The target is the XRE-family helix-turn-helix domain of a DNA-binding transcriptional regulator from Staphylococcaceae.

Target sequence: MESFSNSKLKSNLSIILYHFRIEYNLTRKAMASILSISLNALTSIENGKSTPTLETLYKYALNFDTTISKIIERAENYE

Starting antibody Fv, numbered sequentially along each chain: VH: QVQLQESGAEVMKPGASVKISCKATGYTFLDLSMEWMKQRPGGGLEYIGEIITILGTAYYNEKFKGKATFTADTSSNTAYMQLSSLTSEDSAVYYCARLASGGYYWGQGTTLTVSS VL: DIELTQSPATLSVTPGDSVSLSCRASQSVWRDLHWYQQKSHEPPRLLIKYISIRESGIPSRFSGSGSGTDFTLSINSVETEDFGMYFCGQDYGVNVTFGGGTKLEIK

All structures here are modelled, and every binding outcome is a prediction from those models, not a measurement.

## Step 1: Heavy 55, light 50 and 93

Heavy Leu55Gln replaces a CDR-H2 residue resting on target Ser33 and Ile34. Light Tyr50Phe removes the hydroxyl from a ring that packs against and hydrogen-bonds to target Tyr18, and light Gly93Ile adds bulk near target Arg28 and Lys29.

Against the starting design, our first baseline, predicted binding is far worse. No reliable pose emerges, so lost packing, a lost hydrogen bond and crowding all remain possible causes.

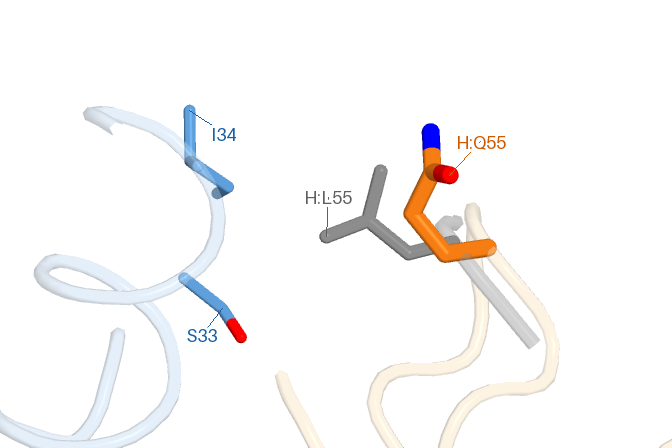
Heavy Leu55Gln overlaid on the earlier pose beside target Ser33 and Ile34, with the old side chain gray, the new orange and target residues blue. In every panel, a dashed line is a polar contact in that particular model; some don't hold up in repeat predictions, and the text doesn't count them.

## Step 2: Heavy 50, light 91

Heavy Glu50Tyr replaces a carboxylate that hydrogen-bonds to target Thr27 and forms a salt bridge with target Lys29. Light Asp91Thr alters a CDR-L3 residue with a backbone hydrogen bond to target Arg28.

With these substitutions, predicted affinity falls sharply. The pose is uncertain, but removing acidic groups beside this basic patch plausibly costs electrostatic attraction.

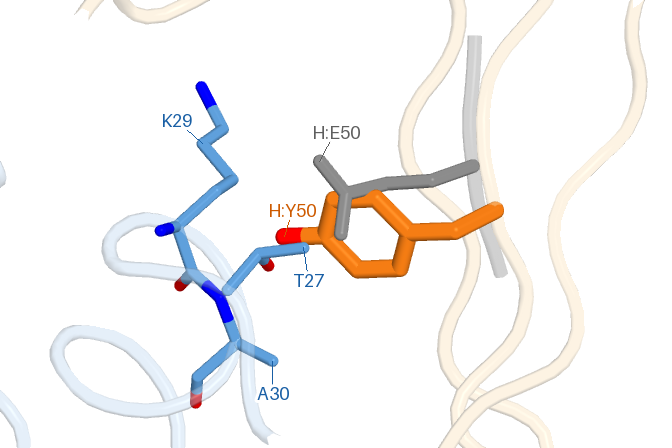
Heavy Glu50Tyr with target Thr27, Lys29 and Ala30.

## Step 3: Heavy 50 and 100, light 92

Heavy Glu50Leu makes the partner of target Thr27 and Lys29 nonpolar, and heavy Ala100Ile enlarges a residue grazing target Asn25. Light Tyr92Asp removes a ring that lies against target Arg28 and Thr43 and hydrogen-bonds to target Asn47.

The combination is expected to lower affinity. Again the pose is unreliable. Leucine, like tyrosine, lacks the charge of heavy Glu50, which may contribute.

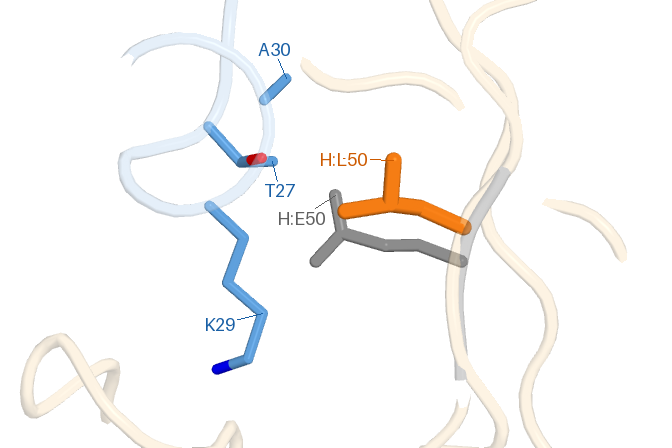
Heavy Glu50Leu with target Thr27, Lys29 and Ala30.

## Step 4: Light 31 and 32

In CDR-L1, light Arg31Asn changes a residue at the fringe of target Tyr18, while light Asp32Asn neutralizes the salt-bridge partner of target Arg28.

Predicted binding deteriorates, and the baseline stands. There is no dependable pose to inspect, but asparagine keeps aspartate's shape without its charge, making the salt bridge a reasonable suspect.

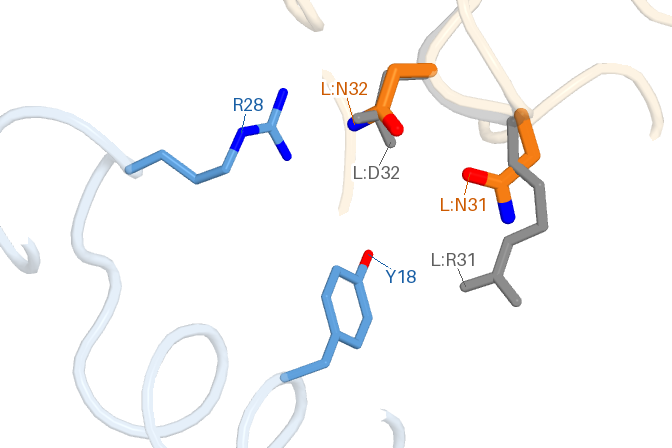
Light Asp32Asn and Arg31Asn overlaid on the earlier pose, with target Tyr18 and Arg28.

## Step 5: Heavy 31 and 101

Heavy Asp31Ala removes a charge from CDR-H1, where it skims target Tyr24, Asn25 and Leu26. Heavy Ser101Gly trims a CDR-H3 residue marginally touching target Ile22.

The variant is predicted to bind better and becomes the baseline. Heavy Ala31 makes no lasting contact, while heavy Gly101 gains a backbone hydrogen bond to target Asn25. That bond may help, as may removing a charge near the target's nonpolar Leu26.

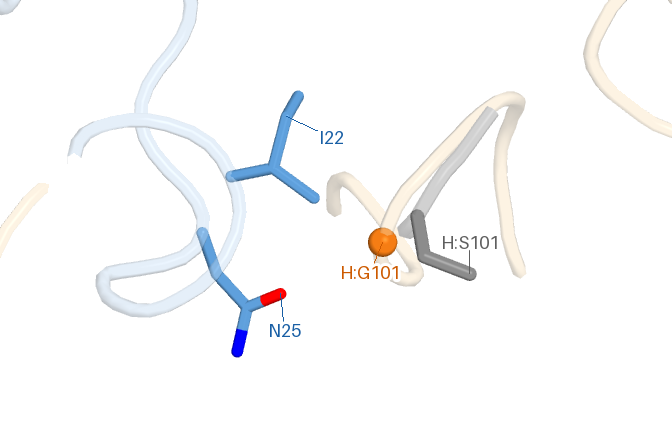
Heavy Ser101Gly with target Ile22 and Asn25.

## Step 6: Heavy 101, light 94

Heavy Gly101Ser restores serine at the position bonded to target Asn25. Light Val94Glu replaces a residue that packs against target Leu39 and has a backbone hydrogen bond to target Lys29.

Predicted affinity rises, and both substitutions are carried forward. All these contacts persist, so the bond to target Asn25 does not need glycine. Light Glu94 may suit the nearby positive charges, but it forms no salt bridge, and the contacts leave the gain unexplained.

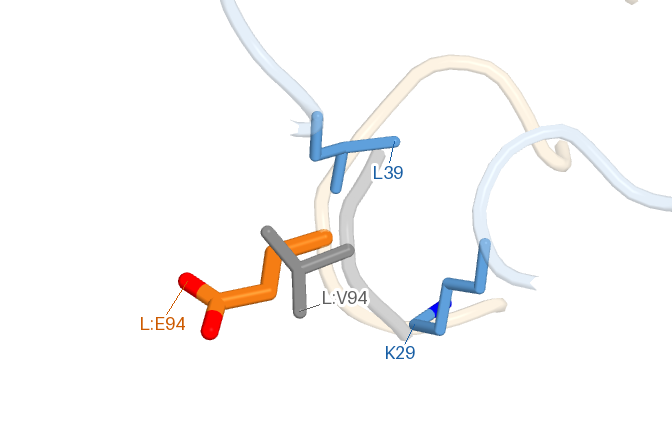
Light Val94Glu with target Lys29 and Leu39.

## Step 7: Heavy 101, light 32 and 50

Heavy Ser101Arg places a long cation beside target Asn25. Light Asp32Thr removes the acid that now bonds to target Tyr18 as well as Arg28, and light Tyr50Arg replaces a ring lying against target Tyr18 and Ile22.

These changes are expected to weaken binding. Heavy Arg101 keeps the backbone bond, and light Arg50 retains packing on target Tyr18 and bonds to the backbone of target Glu46. However, light Thr32 only brushes target Asn47, and light Tyr92 loses its bond to that residue. The new contacts probably cannot repay the lost salt bridge.

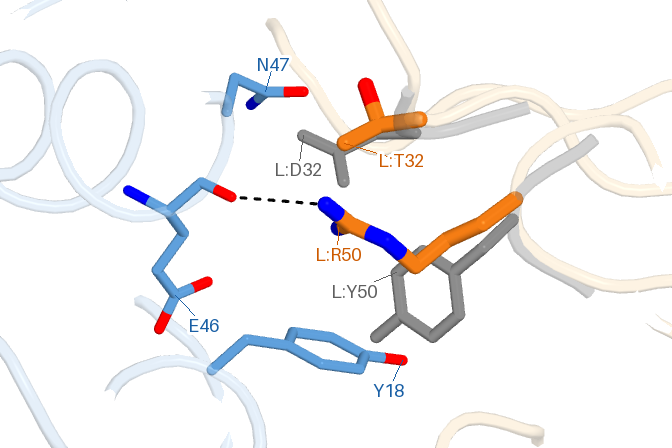
Light Tyr50Arg and Asp32Thr, with the old binder overlaid on the new pose, near target Tyr18, Glu46 and Asn47.

## Step 8: Heavy 100, light 92

Heavy Ala100Ile adds bulk at the edge of target Asn25. Light Tyr92Leu replaces the ring that contacts target Thr43 and hydrogen-bonds to target Asn47.

Modelled binding deteriorates. Heavy Ile100 stays peripheral, and light Leu92 keeps only the Thr43 contact. Light Asp32 and Asp91 also lose hydrogen bonds to target Tyr18 and Arg28, respectively, suggesting a wider loosening of the light chain's hold.

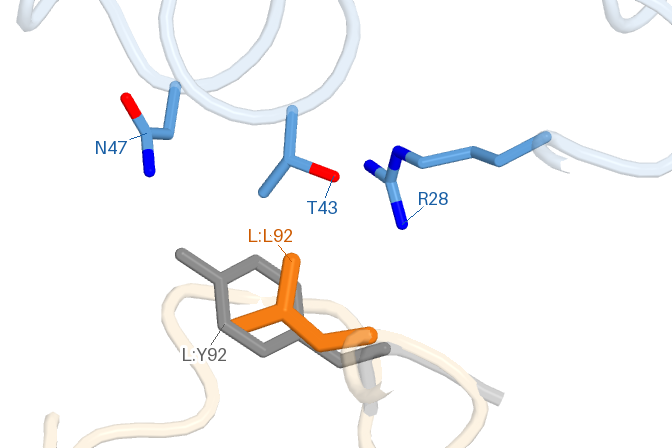
Light Tyr92Leu with target Arg28, Thr43 and Asn47.

## Step 9: Heavy 33 and 102

Heavy Ser33Asp and Gly102Arg put charges at positions with only glancing contact to target Thr27 and Ile22, respectively.

The prediction is worse than for the baseline. Heavy Asp33 bonds to target Thr27 and packs against Ala30, and heavy Arg102 reaches target Asn25. Meanwhile, heavy Leu99 and Ser101 lose their contacts with target Thr27 and Asn25. The newcomers appear to displace useful interactions along this target loop.

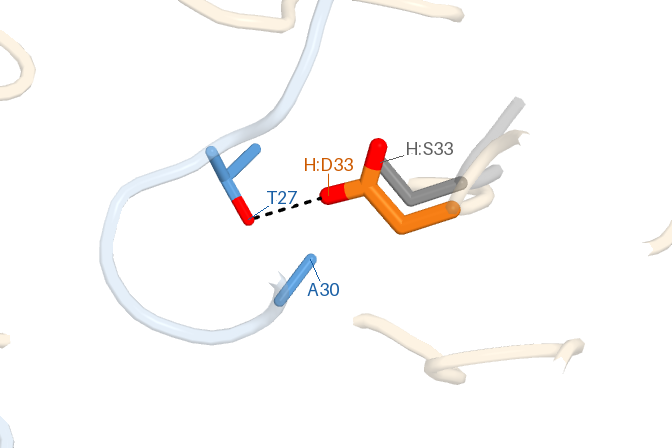
Heavy Ser33Asp with target Thr27 and Ala30.

## Step 10: Light 31 and 92

Light Arg31Tyr changes a residue skirting target Ile15 and Tyr18. Light Tyr92Val shortens the partner of target Thr43 and Asn47.

Predicted affinity drops steeply. Light Tyr31 finds no stable partner, light Val92 loses both contacts, and light Asp91 loses its backbone bond to target Arg28. Valine is probably too short to fill the site.

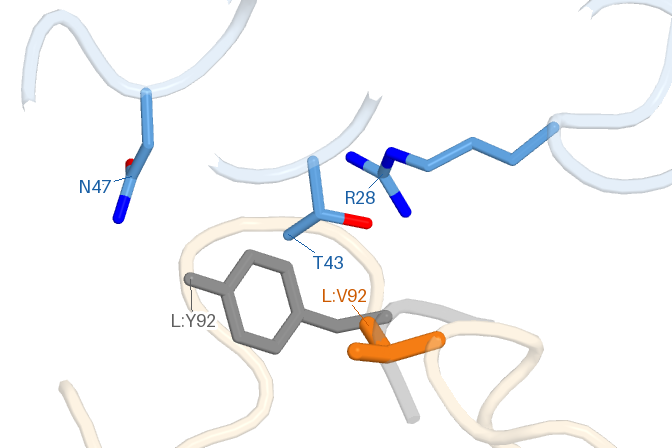
Light Tyr92Val with target Arg28, Thr43 and Asn47.

## Step 11: Light 32 and 92

Light Asp32Tyr replaces the acid bonded to target Tyr18 and Arg28, and light Tyr92Pro removes the ring spanning target Thr43 and Asn47.

The pair is expected to reduce affinity greatly. Light Tyr32 packs against target Tyr18 and light Pro92 makes a backbone bond to target Arg28, but these seem poor replacements for the salt bridge and the ring's contacts.

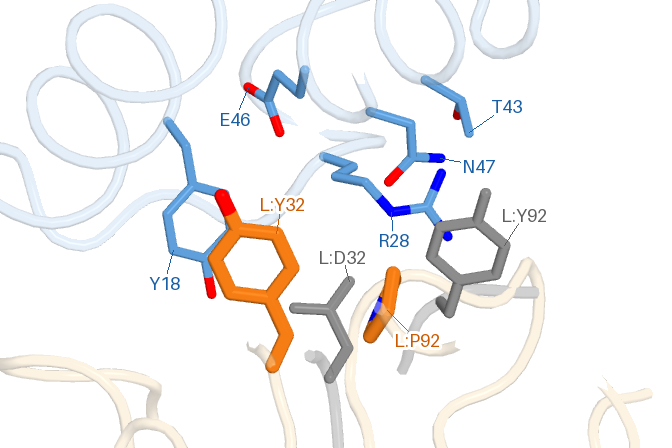
Light Asp32Tyr and Tyr92Pro with target Tyr18, Arg28, Thr43, Glu46 and Asn47.

## Step 12: Heavy 31, 34 and 100

Heavy Ala31Tyr enlarges a residue just reaching target Tyr24 and Asn25. Heavy Met34Ile changes one without steady target contact, and heavy Ala100Ile again lies beside target Asn25.

Predicted binding improves, and all three enter the baseline. Heavy Tyr31 packs against target Leu26, Ile34 and Phe64 and hydrogen-bonds to the backbone of target Asn63. Heavy Ile52 takes over from Leu55 against target Ile34, while heavy Tyr47 loses its bond to target Lys29. The new isoleucines add no contacts, so a ring covering the hydrophobic patch is the likeliest explanation, though it is not tested alone.

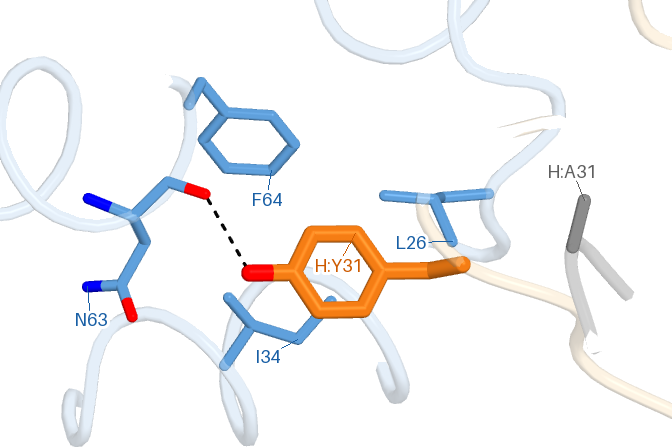
Heavy Ala31Tyr with target Leu26, Ile34, Asn63 and Phe64.

## Step 13: Heavy 29, 57 and 99

Heavy Phe29Ser and Thr57Val alter peripheral residues, the first near target Glu23 and Asn25, the second near target Ser33. Heavy Leu99Val shortens a side chain resting on target Thr27.

The variant is predicted to be about equivalent, so the baseline stays. Heavy Val99 still meets target Thr27 and the other positions remain marginal, which may explain the tolerance.

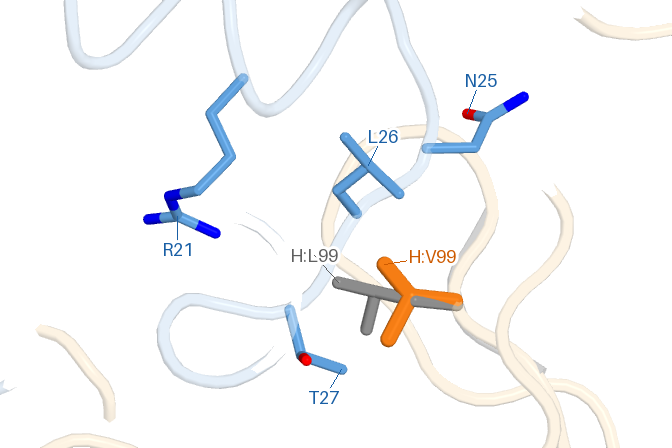
Heavy Leu99Val with target Arg21, Asn25, Leu26 and Thr27.

## Step 14: Heavy 29, light 92

Heavy Phe29Leu changes the residue bordering target Glu23 and Asn25, and light Tyr92Leu again replaces the partner of target Thr43 and Asn47.

Predicted affinity roughly holds, and neither is kept. Light Leu92 makes only slight contact, but heavy Leu29 packs against target Tyr24 and Asn25, and light Tyr50 bonds to target Tyr18. These gains may compensate; in this background, the bond to target Asn47 appears dispensable.

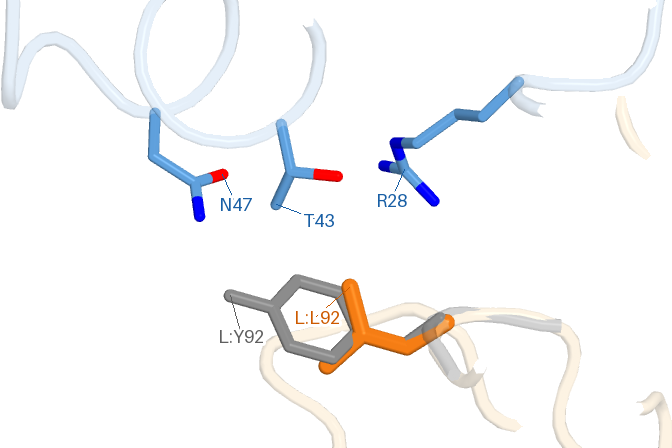
Light Tyr92Leu with target Arg28, Thr43 and Asn47.

## Step 15: Light 32 and 92

Light Asp32Ser removes the charge paired with target Arg28, and light Tyr92Ala strips away the ring contacting target Thr43 and Asn47.

Together they are expected to weaken binding severely. Light Ser32 scarcely reaches target Arg28, and light Ala92 offers it only a backbone bond. As in step 11, losing both charge and bulk here seems costly.

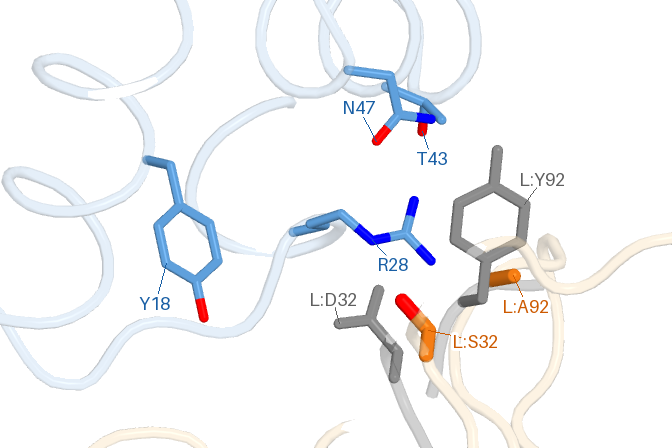
Light Tyr92Ala and Asp32Ser with target Tyr18, Arg28, Thr43 and Asn47.

## Step 16: Heavy 99, light 92

Heavy Leu99Pro constrains the CDR-H3 backbone beside target Thr27. Light Tyr92Phe deletes the hydroxyl that bonds to target Asn47.

Predicted binding deteriorates greatly. Light Phe92 still packs against target Thr43, and heavy Pro99 contacts target Asn25, Leu26 and Thr27. Yet heavy Ser101 loses its bond to target Asn25, and heavy Tyr31 loses target Asn63 and Phe64. Since step 14 tolerates losing the hydroxyl, distortion by proline is the likelier cause.

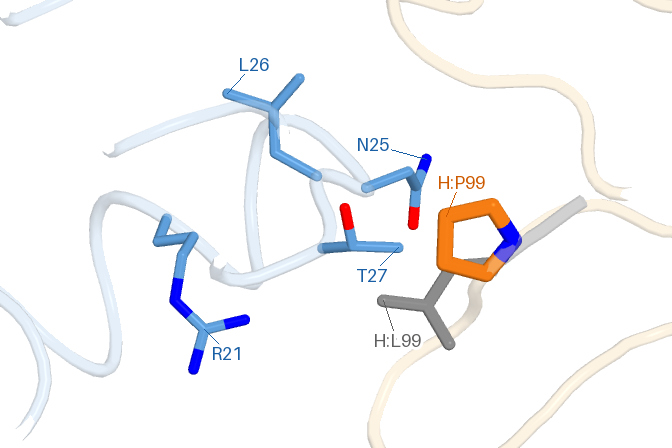
Heavy Leu99Pro with target Arg21, Asn25, Leu26 and Thr27.

## What the target asks of a binder

The best design comes from step 12 and differs from the start by heavy Asp31Tyr, Met34Ile and Ala100Ile and light Val94Glu. It is predicted to bind far better than the start, with moderate confidence in the modelled interface.

Final sequence: VH: QVQLQESGAEVMKPGASVKISCKATGYTFLYLSIEWMKQRPGGGLEYIGEIITILGTAYYNEKFKGKATFTADTSSNTAYMQLSSLTSEDSAVYYCARLISGGYYWGQGTTLTVSS VL: DIELTQSPATLSVTPGDSVSLSCRASQSVWRDLHWYQQKSHEPPRLLIKYISIRESGIPSRFSGSGSGTDFTLSINSVETEDFGMYFCGQDYGENVTFGGGTKLEIK

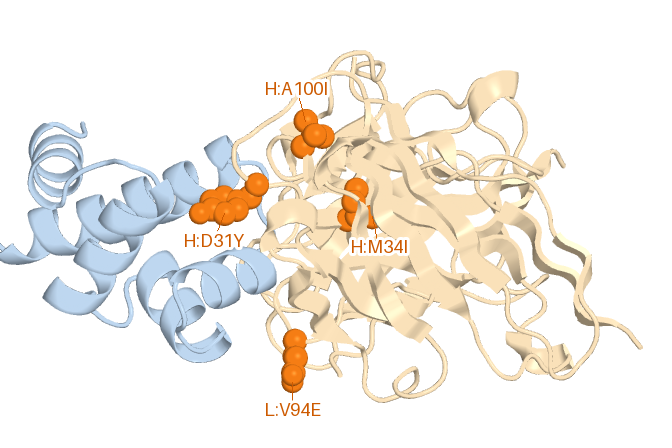
The final complex, with the target pale blue, the binder pale orange and side chains that differ from the start as orange spheres.

With substitutions always made in groups, individual preferences remain inferences. The predictions favor acids around target Thr27, Arg28 and Lys29: light Asp32 for the salt bridge, heavy Glu50 for hydrogen bonding, and perhaps light Glu94. They favor an aromatic residue with a hydrogen-bonding tip at heavy 31, covering target Leu26, Ile34 and Phe64, supported by nonpolar heavy Ile52. Light Tyr50 suits target Tyr18 and Ile22, and light 92 does best with a large side chain, preferably tyrosine, facing target Thr43 and Asn47.

Along the target's Asn25 to Thr27 loop, they favor leucine or valine at heavy 99 and an undisturbed backbone bond from heavy 101. They disfavor neutralizing light 32 or heavy 50, small residues at light 92, proline at heavy 99, and added contacts that displace established ones.